Nanobody replacements at the interface with an SRPBCC domain protein

The target was an SRPBCC domain-containing protein from Actinomycetota. Its site combined a largely hydrophobic pocket, lined by strand, loop and helix residues, with an adjoining helical surface that carried both nonpolar and charged side chains.

Target sequence: MSRDVEATVDHDRRTATITTTFDHPPEAVWRLWSDPAAVARWWGPPGLPMTVDHHDLRPGGTVEVTVDAPGGTIRGRWDVIAVEPPRALRFTFSSDGLEPTEVDVRIVPEVDGSTQMVVTAGFTSEATFAHALAIGFVEGLSRSVAAAHDAL

Starting binder, a 124-residue nanobody: QVQLVESGGGLVQTGDSLRLSCAASGRTSDVVSMGWFRQAPGKERELVAAISSLTDDTYYADFAKGRFTISRDNAKNMLYLRMSSLKPEDTAVYYCAAATVGFFSDWKDILVYWGQGTQVTVSS

Computed backbone of the complex, before any changes:
């Protein structure tokens, strides 16, 4: 059983892509996103408590989260664009202090019964992309995606 | 807990070069990014440069581009800032910083560890 994630940065497209494989069917992997209790366990920074305050996973809906950190709270939100259970989700992620990113999720069944999850974060400007990379965005997202293995 | 200790500051002349160092200790495996900030008298603390722990991607403030170079030595848990072509406007206290949250938050949020700072003074 591997908890490895693969991270790829595409500087030309201004994207960071995190890929991992679960020994679970696509419907179980989908619940990482569709079950607020699951979202609360993995989406946020590892080791900080996260609460899902609102979870409306449909086009035009929102998912709203709060992270409790030592110096105060951090708020995050998905503005949901597209939902195709159990295989695809697209949303804009915003949080306090960060420019919004577009997140594309693909859930792909494998012939051996495992399921690949591909999470791609995209940036619209070079300045916000360069800043995000330097502050550890890829490592942070990789750690969250790796933590999703413990949320099934 | 991450502890950061800066060194290498001092008094220099316009046009000189200076290298700042920052030793990191503690739970450094939790660090996703490191960087340098500075604070001149009467001004807010501002980012100078940052470097990712995973990808070595760097970011520089406009005033630092072409003059300053951030780098790190993971084996020694050291962060460096090489400053060249120094100007009186670069006079400030320089702070080493480390972040453990990069995806969900910017550095101005609450999970950045700070050193105590090192003074750089650039005379005319």
């Amino acid at each position: 059983m591997s908890r490895d994630v693969e991270a790829t940065v595409d500087h030309d497209r201004r994207t960071a892509t995190i890929t991992t494989t679960f020994d679970h069917p696509p419907e179980a992997v989908w619940r990482l996103w569709s079950d607020p209790a699951a979202v609360a366990r993995w989406w946020g920074p590892p080791g900080l408590p996260m609460t899902v305050d609102h979870h409306d996973l449909r086009p035009g809906g929102t998912v709203e989260v709060t992270v409790d950190a030592p110096g105060g709270t951090i708020r995050g939100r998905w503005d949901v664009i597209a939902v195709e259970p159990p295989r695809a989700l697209r949303f804009t992620f915003s949080s306090d202090g960060l420019e919004p990113t577009e997140v594309d999720v693909r859930i792909v069944p494998e012939v051996d019964g495992s399921t690949q999850m591909v999470v791609t974060a995209g940036f619209t400007s070079e300045a916000t992309f360069a800043h995000a990379l330097a502050i550890g965005f890829v490592e942070g997202l990789s750690r969250s995606v790796a933590a999703a293995h413990d949320a099934l | 807990q991450v502890q950061l200790v800066e060194s290498g500051g001092g008094l220099v002349q316009t046009g000189d070069s200076l290298r700042l160092s920052c030793a990191a200790s503690g739970r450094t495996s939790d660090v996703v990014s490191m960087g340098w900030f500075r604070q001149a008298p009467g001004k807010e603390r501002e980012l100078v440069a940052a470097i990712s722990s995973l990808t070595d991607d760097t970011y520089y403030a406009d005033f630092a581009k072409g003059r300053f170079t951030i780098s790190r030595d993971n084996a020694k848990n050291m962060l460096y800032l090489r400053m060249s072509s120094l100007k009186p406007e670069d006079t400030a206290v320089y702070y080493c910083a480390a972040a453990t949250v990069g995806f969900f938050s910017d550095w101005k949020d609450i999970l950045v560890y700070w050193g105590q700072g090192t003074q750089v003074t650039v005379s005319s």

Nothing was measured in the laboratory; all structures and effects on binding were computed. Residues are numbered sequentially along each chain, not by an antibody scheme.

In the starting model, the binder's CDR1 and CDR2 loops lay along the target from Ala130 to Arg143, while CDR3 placed Phe103 and Phe104 in the pocket around target Trp43 and Phe93. Each round made replacements in the best design so far, called the reference, and was judged against it.

Round 1 made Lys108→Gly, and the variant was predicted to bind far worse. This CDR3 lysine had only grazed target Gly97, and glycine made no lasting contact, so the contacts did not explain so large a loss. Glycine may have made the loop too flexible to hold its shape. The starting design remained the reference.

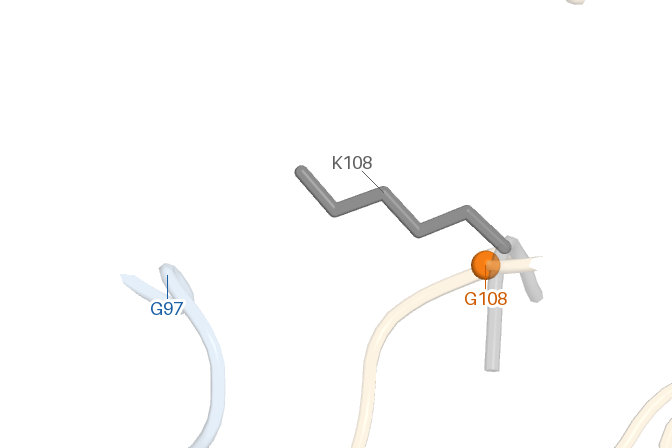
Binder Lys108→Gly beside target Gly97, with the old side chain in gray, the new residue in orange and the target in blue. Throughout, dashed lines are the polar contacts of just the one model drawn; the discussion ignores those that don't recur across predictions.

Round 2 evaluated Asp30→Gly/Asp106→Phe/Trp107→Arg, and the result was modelled as a looser binder than the reference. In CDR1, position 30 kept its backbone hydrogen bond to target Arg143, although neighbouring Ser29 lost its own. In CDR3, position 106 moved from target Gly97 and Leu98 to Ile135, where Trp107 had rested. Arg107 instead formed a salt bridge with target Asp96 and a hydrogen bond to the Thr73 backbone. These polar gains apparently did not repay what the set gave up, and it was dropped.

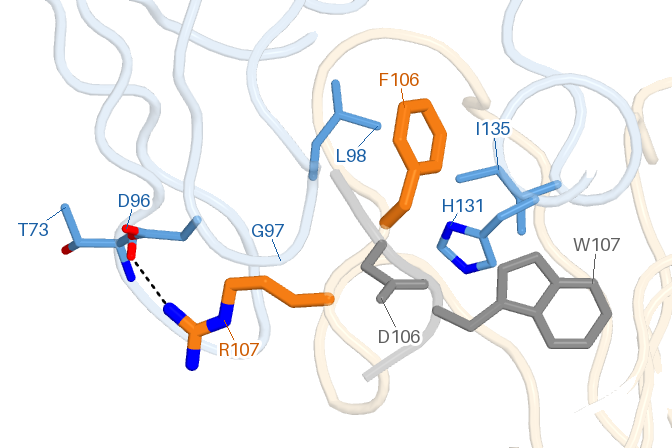
Binder Asp106→Phe/Trp107→Arg with target Thr73, Asp96, Gly97, Leu98 and Ile135.

After Ser29→Tyr/Asp30→Thr/Phe103→Leu in round 3, the binder was expected to bind far more loosely. Binder Ser29 and Asp30 had held target Arg143 through backbone hydrogen bonds, and Phe103 had nestled among target Trp43, Phe93, Phe137, Gly140 and Leu141. A shorter, branched leucine may have fitted that aromatic lining poorly. However, the variant could not be placed reliably on the target, and no single replacement could be blamed. None was kept.

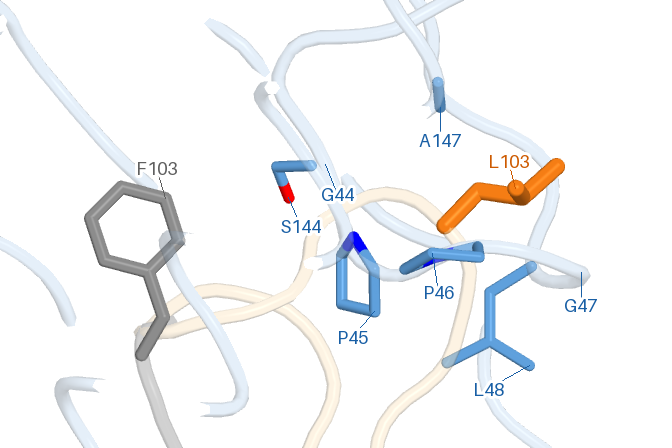
Binder Phe103→Leu, with the variant superimposed on the earlier pose, near target Gly44, Pro45, Leu48 and Ser144.

Under Phe104→Ser in round 4, predicted affinity fell sharply. Binder Phe104 had filled the space bounded by target Trp43, Gly44, Pro45, Val65, Val67, Ile74, Gly76 and Phe93, and made a backbone hydrogen bond to Ser95. Serine merely brushed target Leu98 and Phe137, and binder Asp106 lost its packing against Gly97. Because this replacement came alone, it gave direct support to the idea that this part of the pocket needed a large nonpolar side chain. Phenylalanine stayed.

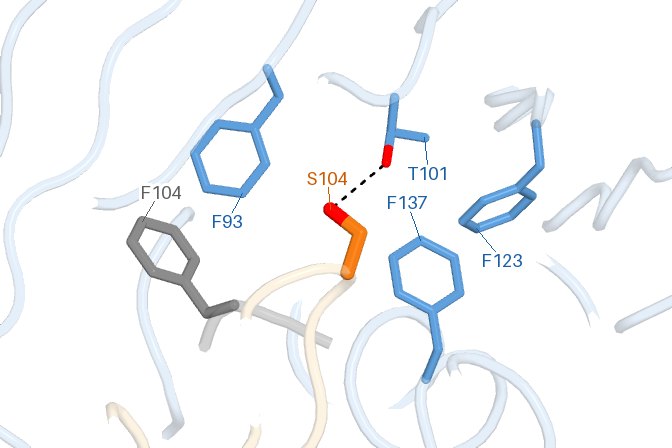
Binder Phe104→Ser, with the old binder superimposed on the new pose, near target Phe93, Thr101, Phe123 and Phe137.

In round 5, the binder carrying Asp30→Met/Phe103→Gly/Ser105→Arg fell far short of the reference in predicted binding. Binder Asp30 had bonded to target Arg143, Phe103 had occupied the pocket, and Ser105 had leaned on target Ile74. No dependable pose emerged for the variant, which was discarded. Removing a pocket side chain and putting a long, charged one beside isoleucine were both plausible costs, but they could not be separated.

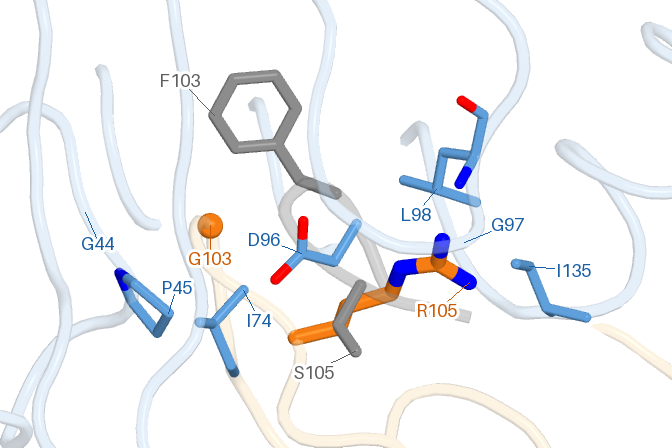
Binder Phe103→Gly/Ser105→Arg, overlaid on the earlier pose, with target Pro45, Ile74, Asp96, Leu98 and Ile135.

For the Val31→Leu/Ser33→Thr/Phe104→Tyr variant of round 6, computed binding was far worse. In CDR1, Val31 had only skimmed target Arg143, while Ser33 had hydrogen-bonded to the Ala134 backbone and lain against Ile135. The variant's binding mode was uncertain. Tyrosine may have forced a hydroxyl into the nonpolar space that held Phe104, or the larger CDR1 residues may have crowded the helix. The reference was unchanged.

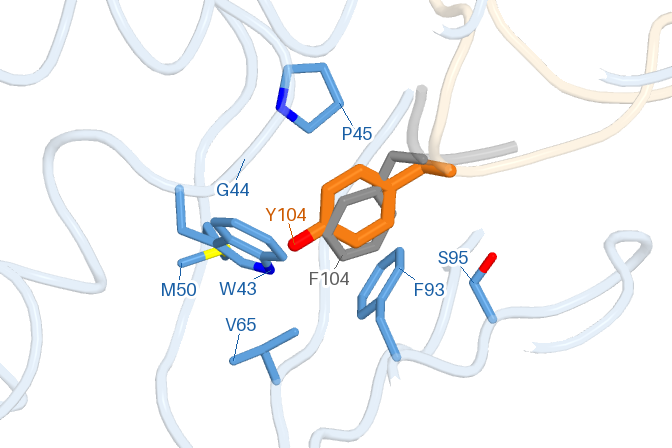
Binder Phe104→Tyr among target Trp43, Pro45, Met50, Val65, Phe93 and Ser95.

Round 7 tested Trp107→Ser, which gave a much looser binder in the model. This CDR3 tryptophan had covered target Ile135, whereas serine made only glancing contact with Asp96. The disturbance spread: binder Ser33 lost its packing against target Ile135, Ser52 its backbone hydrogen bond with Ala134, and Asp57 its contact with Leu133, although binder Leu47 gained contact with Ala134. The indole therefore seemed to help seat the other loops on the helix, and it was retained.

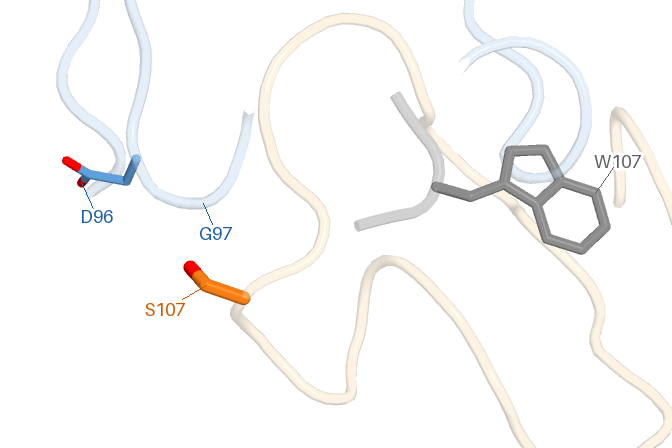
Binder Trp107→Ser, with the old binder overlaid on the new pose, beside target Asp96 and Gly97.

After Ser33→Arg/Asp57→Tyr/Gly102→Arg in round 8, binding was predicted to be far weaker. Binder Ser33 had sat against target Ala134 and Ile135, Asp57 against Leu133, and Gly102 lightly against the stretch from Ile135 to Phe137. Every replacement added bulk along this close approach, making crowding a reasonable guess, but there was no trustworthy pose to confirm it. The set was rejected.

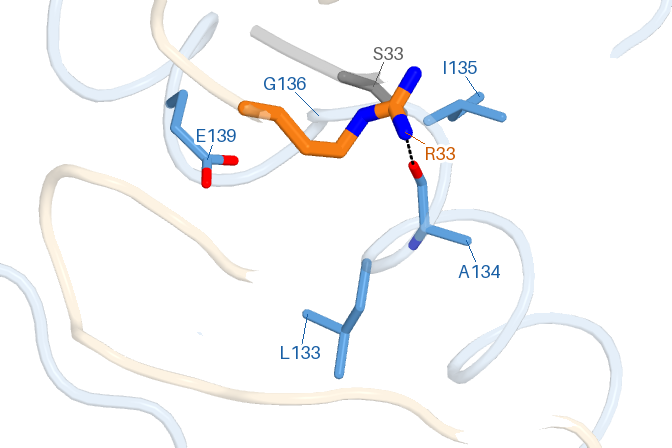
Binder Ser33→Arg with target Leu133, Ala134, Ile135, Gly136 and Glu139.

Under Ala50→Ser/Phe103→Leu/Asp109→Asn in round 9, modelled affinity dropped steeply. Binder Ala50 had offered a small nonpolar contact to target Ala134, while Asp109 had no stable partner on the target. As in round 3, a variant with leucine in place of the pocket residue Phe103 could not be positioned with confidence. That cast suspicion on leucine, though it was never tested alone. The starting design still stood.

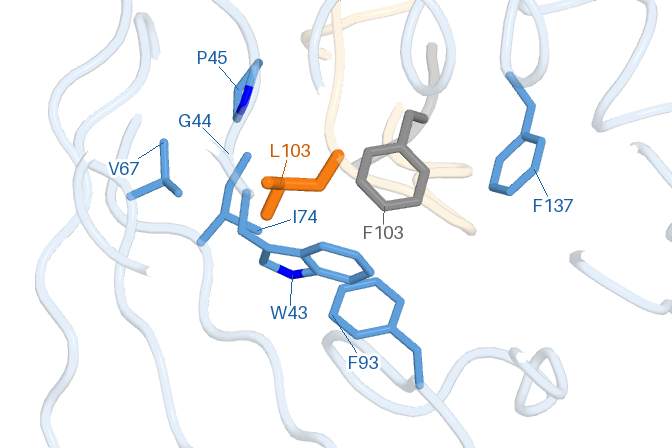
Binder Phe103→Leu with target Trp43, Pro45, Val67, Ile74, Phe93 and Phe137.

In round 10, the binder carrying Leu54→Ser outperformed the reference in predicted binding. This CDR2 leucine had lain against target Val138 and Glu139. Serine gave up the valine contact but stayed against Glu139 and added a hydrogen bond to it. A small hydroxyl probably suited the neighbouring carboxylate better than a hydrocarbon did. This variant became the reference.

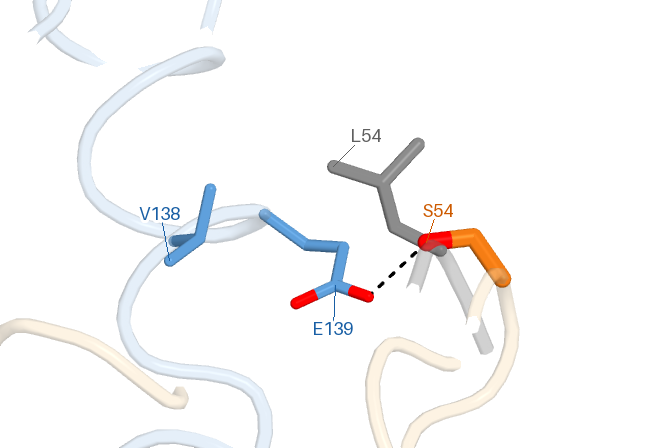
Binder Leu54→Ser beside target Val138 and Glu139.

For the Ser33→Ala/Thr55→Ser/Ala99→Ile variant of round 11, computed binding was about the same. Binder Ala33 still touched target Ile135 but lacked the hydrogen bond to Ala134. Position 55 remained at the fringe of target Glu139, and Ile99 just reached Ile135, where alanine had made no steady contact. Elsewhere, binder Ile110 gained target Thr73 and binder Ser105 lost Ile74. The Ser33 hydrogen bond thus appeared dispensable, unless the other changes compensated. The replacements were not carried forward.

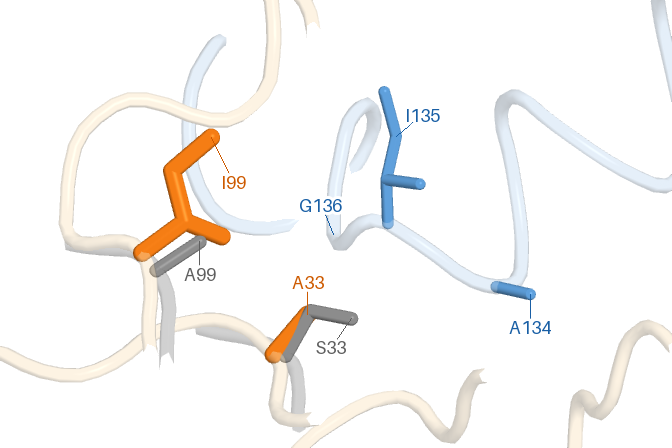
Binder Ser33→Ala/Ala99→Ile with target Ala134, Ile135 and Gly136.

Round 12 evaluated Thr55→Lys/Val101→Asp/Phe103→Met, and the result was predicted to be a tighter binder than the reference. Met103 kept the pocket contacts with target Trp43, Phe93, Phe137, Gly140 and Leu141, let go of Ser144, and gained a backbone hydrogen bond to Ser95. Binder Asp101 rested on target Pro45 as valine had, and Lys55 stayed marginal to Glu139. Binder Ser52 gained packing against target Ala134, while Phe104 and Ser105 lost contact with target Met50 and Ile74, respectively. Flexible, unbranched methionine may have followed the pocket's shape in a way leucine could not, but the gain belonged to the whole set, which entered the reference.

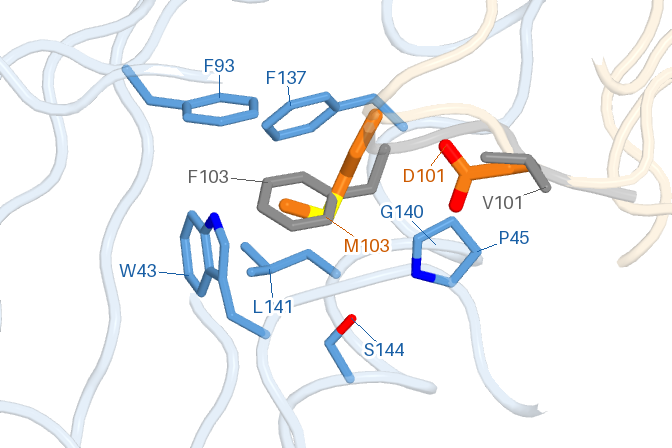
Binder Val101→Asp/Phe103→Met with target Trp43, Pro45, Phe93, Phe137, Leu141 and Ser144.

After Ser29→Phe/Lys55→Ser/Ile110→Arg in round 13, the binder was expected to bind more tightly. In the reference, CDR3 Ile110 had lain across target Ala69, Gly71, Gly72 and Ile74. Arginine kept all but Ala69, hydrogen-bonded to the Thr73 backbone and formed a salt bridge with Asp96. Arg107 had found the same polar partners in round 2, but here they were reached with Trp107 still in place.

Binder Phe29 also restored a backbone hydrogen bond to target Arg143 that Ser29 had by then lost, while Ser55 remained peripheral. Binder Val32 lost contact with Arg143, and Ser54 lost a backbone hydrogen bond to target Glu139. The arginine offered the most evident explanation, though it was not isolated. All three replacements were carried forward.

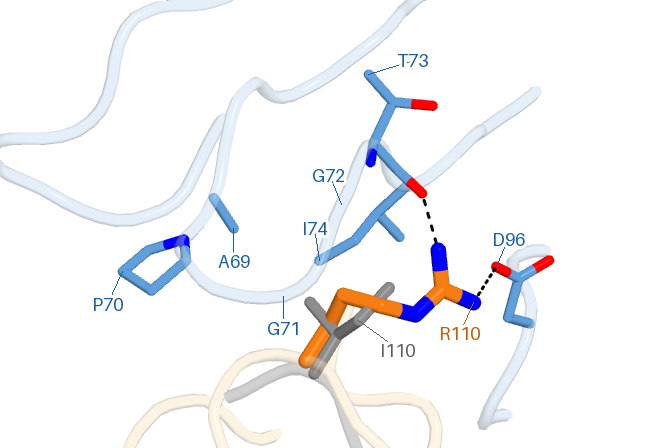
Binder Ile110→Arg with target Ala69, Gly71, Gly72, Thr73, Ile74 and Asp96.

Under Val32→Trp/Ile51→Met/Asp57→Glu in round 14, predicted affinity moved far downward. Binder Val32 had fitted against target Gly136 and Glu139. Tryptophan lay against Glu139 and Arg143 instead, and binder Asp30 lost its backbone hydrogen bond to that arginine. In CDR2, Met51 lost isoleucine's faint contact with target Ala134, and Glu57 left Leu133 to hydrogen-bond with His11. The indole may have been too large for the space over Gly136, although the CDR2 changes could also have contributed. The reference was kept.

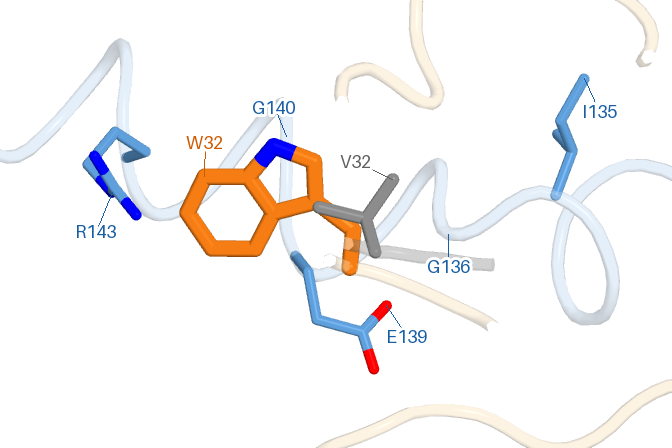
Binder Val32→Trp with target Ile135, Gly136, Glu139, Gly140 and Arg143.

In round 15, the binder carrying Met103→Phe/Asp106→Gly/Arg110→Lys underperformed the reference in modelled binding. Phe103 filled the pocket and regained target Ser144, while the backbone hydrogen bond to Ser95 passed to binder Phe104. Position 106 touched the target only lightly before and after. Lys110 lay along target Gly71 to Ile74 but made neither the Thr73 hydrogen bond nor the Asp96 salt bridge. A new hydrogen bond from binder Trp107 to the Ile135 backbone and packing of Lys108 against Asp96 evidently did not compensate. Arginine's broad guanidinium group may have mattered beyond its charge, though losing methionine or adding a loop glycine could also have been responsible. The set was not adopted.

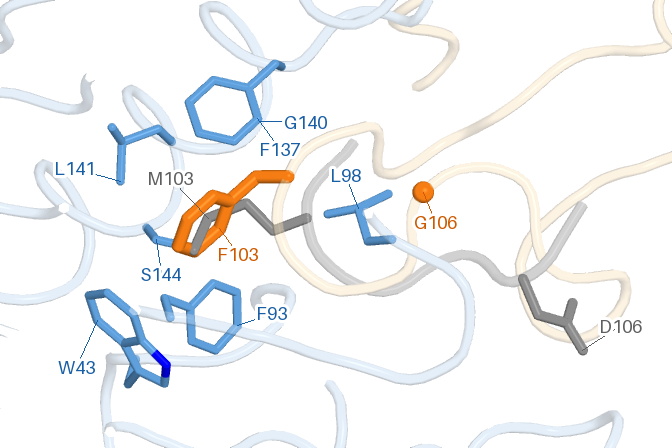
Binder Met103→Phe/Asp106→Gly with target Trp43, Phe93, Leu98, Phe137, Leu141 and Ser144.

The best design overall came from round 13 and differed from the start by Ser29→Phe/Leu54→Ser/Thr55→Ser/Val101→Asp/Phe103→Met/Ile110→Arg. It was predicted to bind far better than the starting nanobody, with a confidently modelled interface.

Final sequence: QVQLVESGGGLVQTGDSLRLSCAASGRTFDVVSMGWFRQAPGKERELVAAISSSSDDTYYADFAKGRFTISRDNAKNMLYLRMSSLKPEDTAVYYCAAATDGMFSDWKDRLVYWGQGTQVTVSS

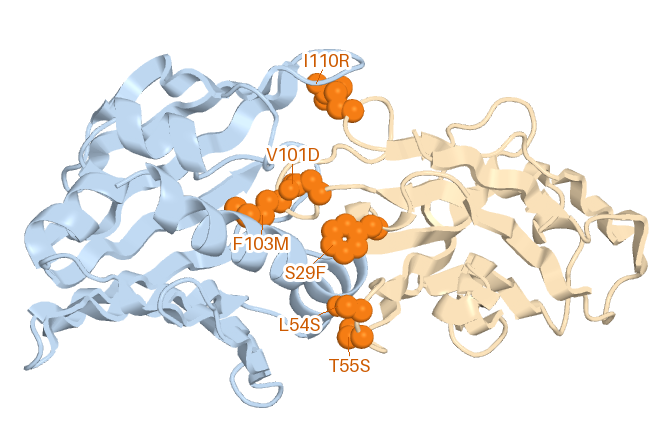
The final complex, with the target in pale blue, the binder in pale orange and the side chains that differ from the start as orange spheres.

Taken together, the predictions favored a binder that filled the pocket with large nonpolar CDR3 side chains, methionine at 103 and phenylalanine at 104, and kept Trp107 against target Ile135. Around that core they favored polar partners for the target's acids: serine at 54 for Glu139, and arginine at 110 for Asp96 and the Thr73 backbone. Compact residues at binder positions 32, 33 and 50 lay along the helical surface, and the backbone at 29 and 30 held target Arg143. Single replacements supported Ser54, Phe104, Trp107 and Lys108, while the other preferences rested on combined changes.

The predictions argued most clearly against serine at binder positions 104 or 107 and glycine at 108. With less certainty, they also disfavored leucine or glycine at 103, tyrosine at 104, lysine at 110, and bulky side chains at 32, 33 or 102, where the binder ran close to the target.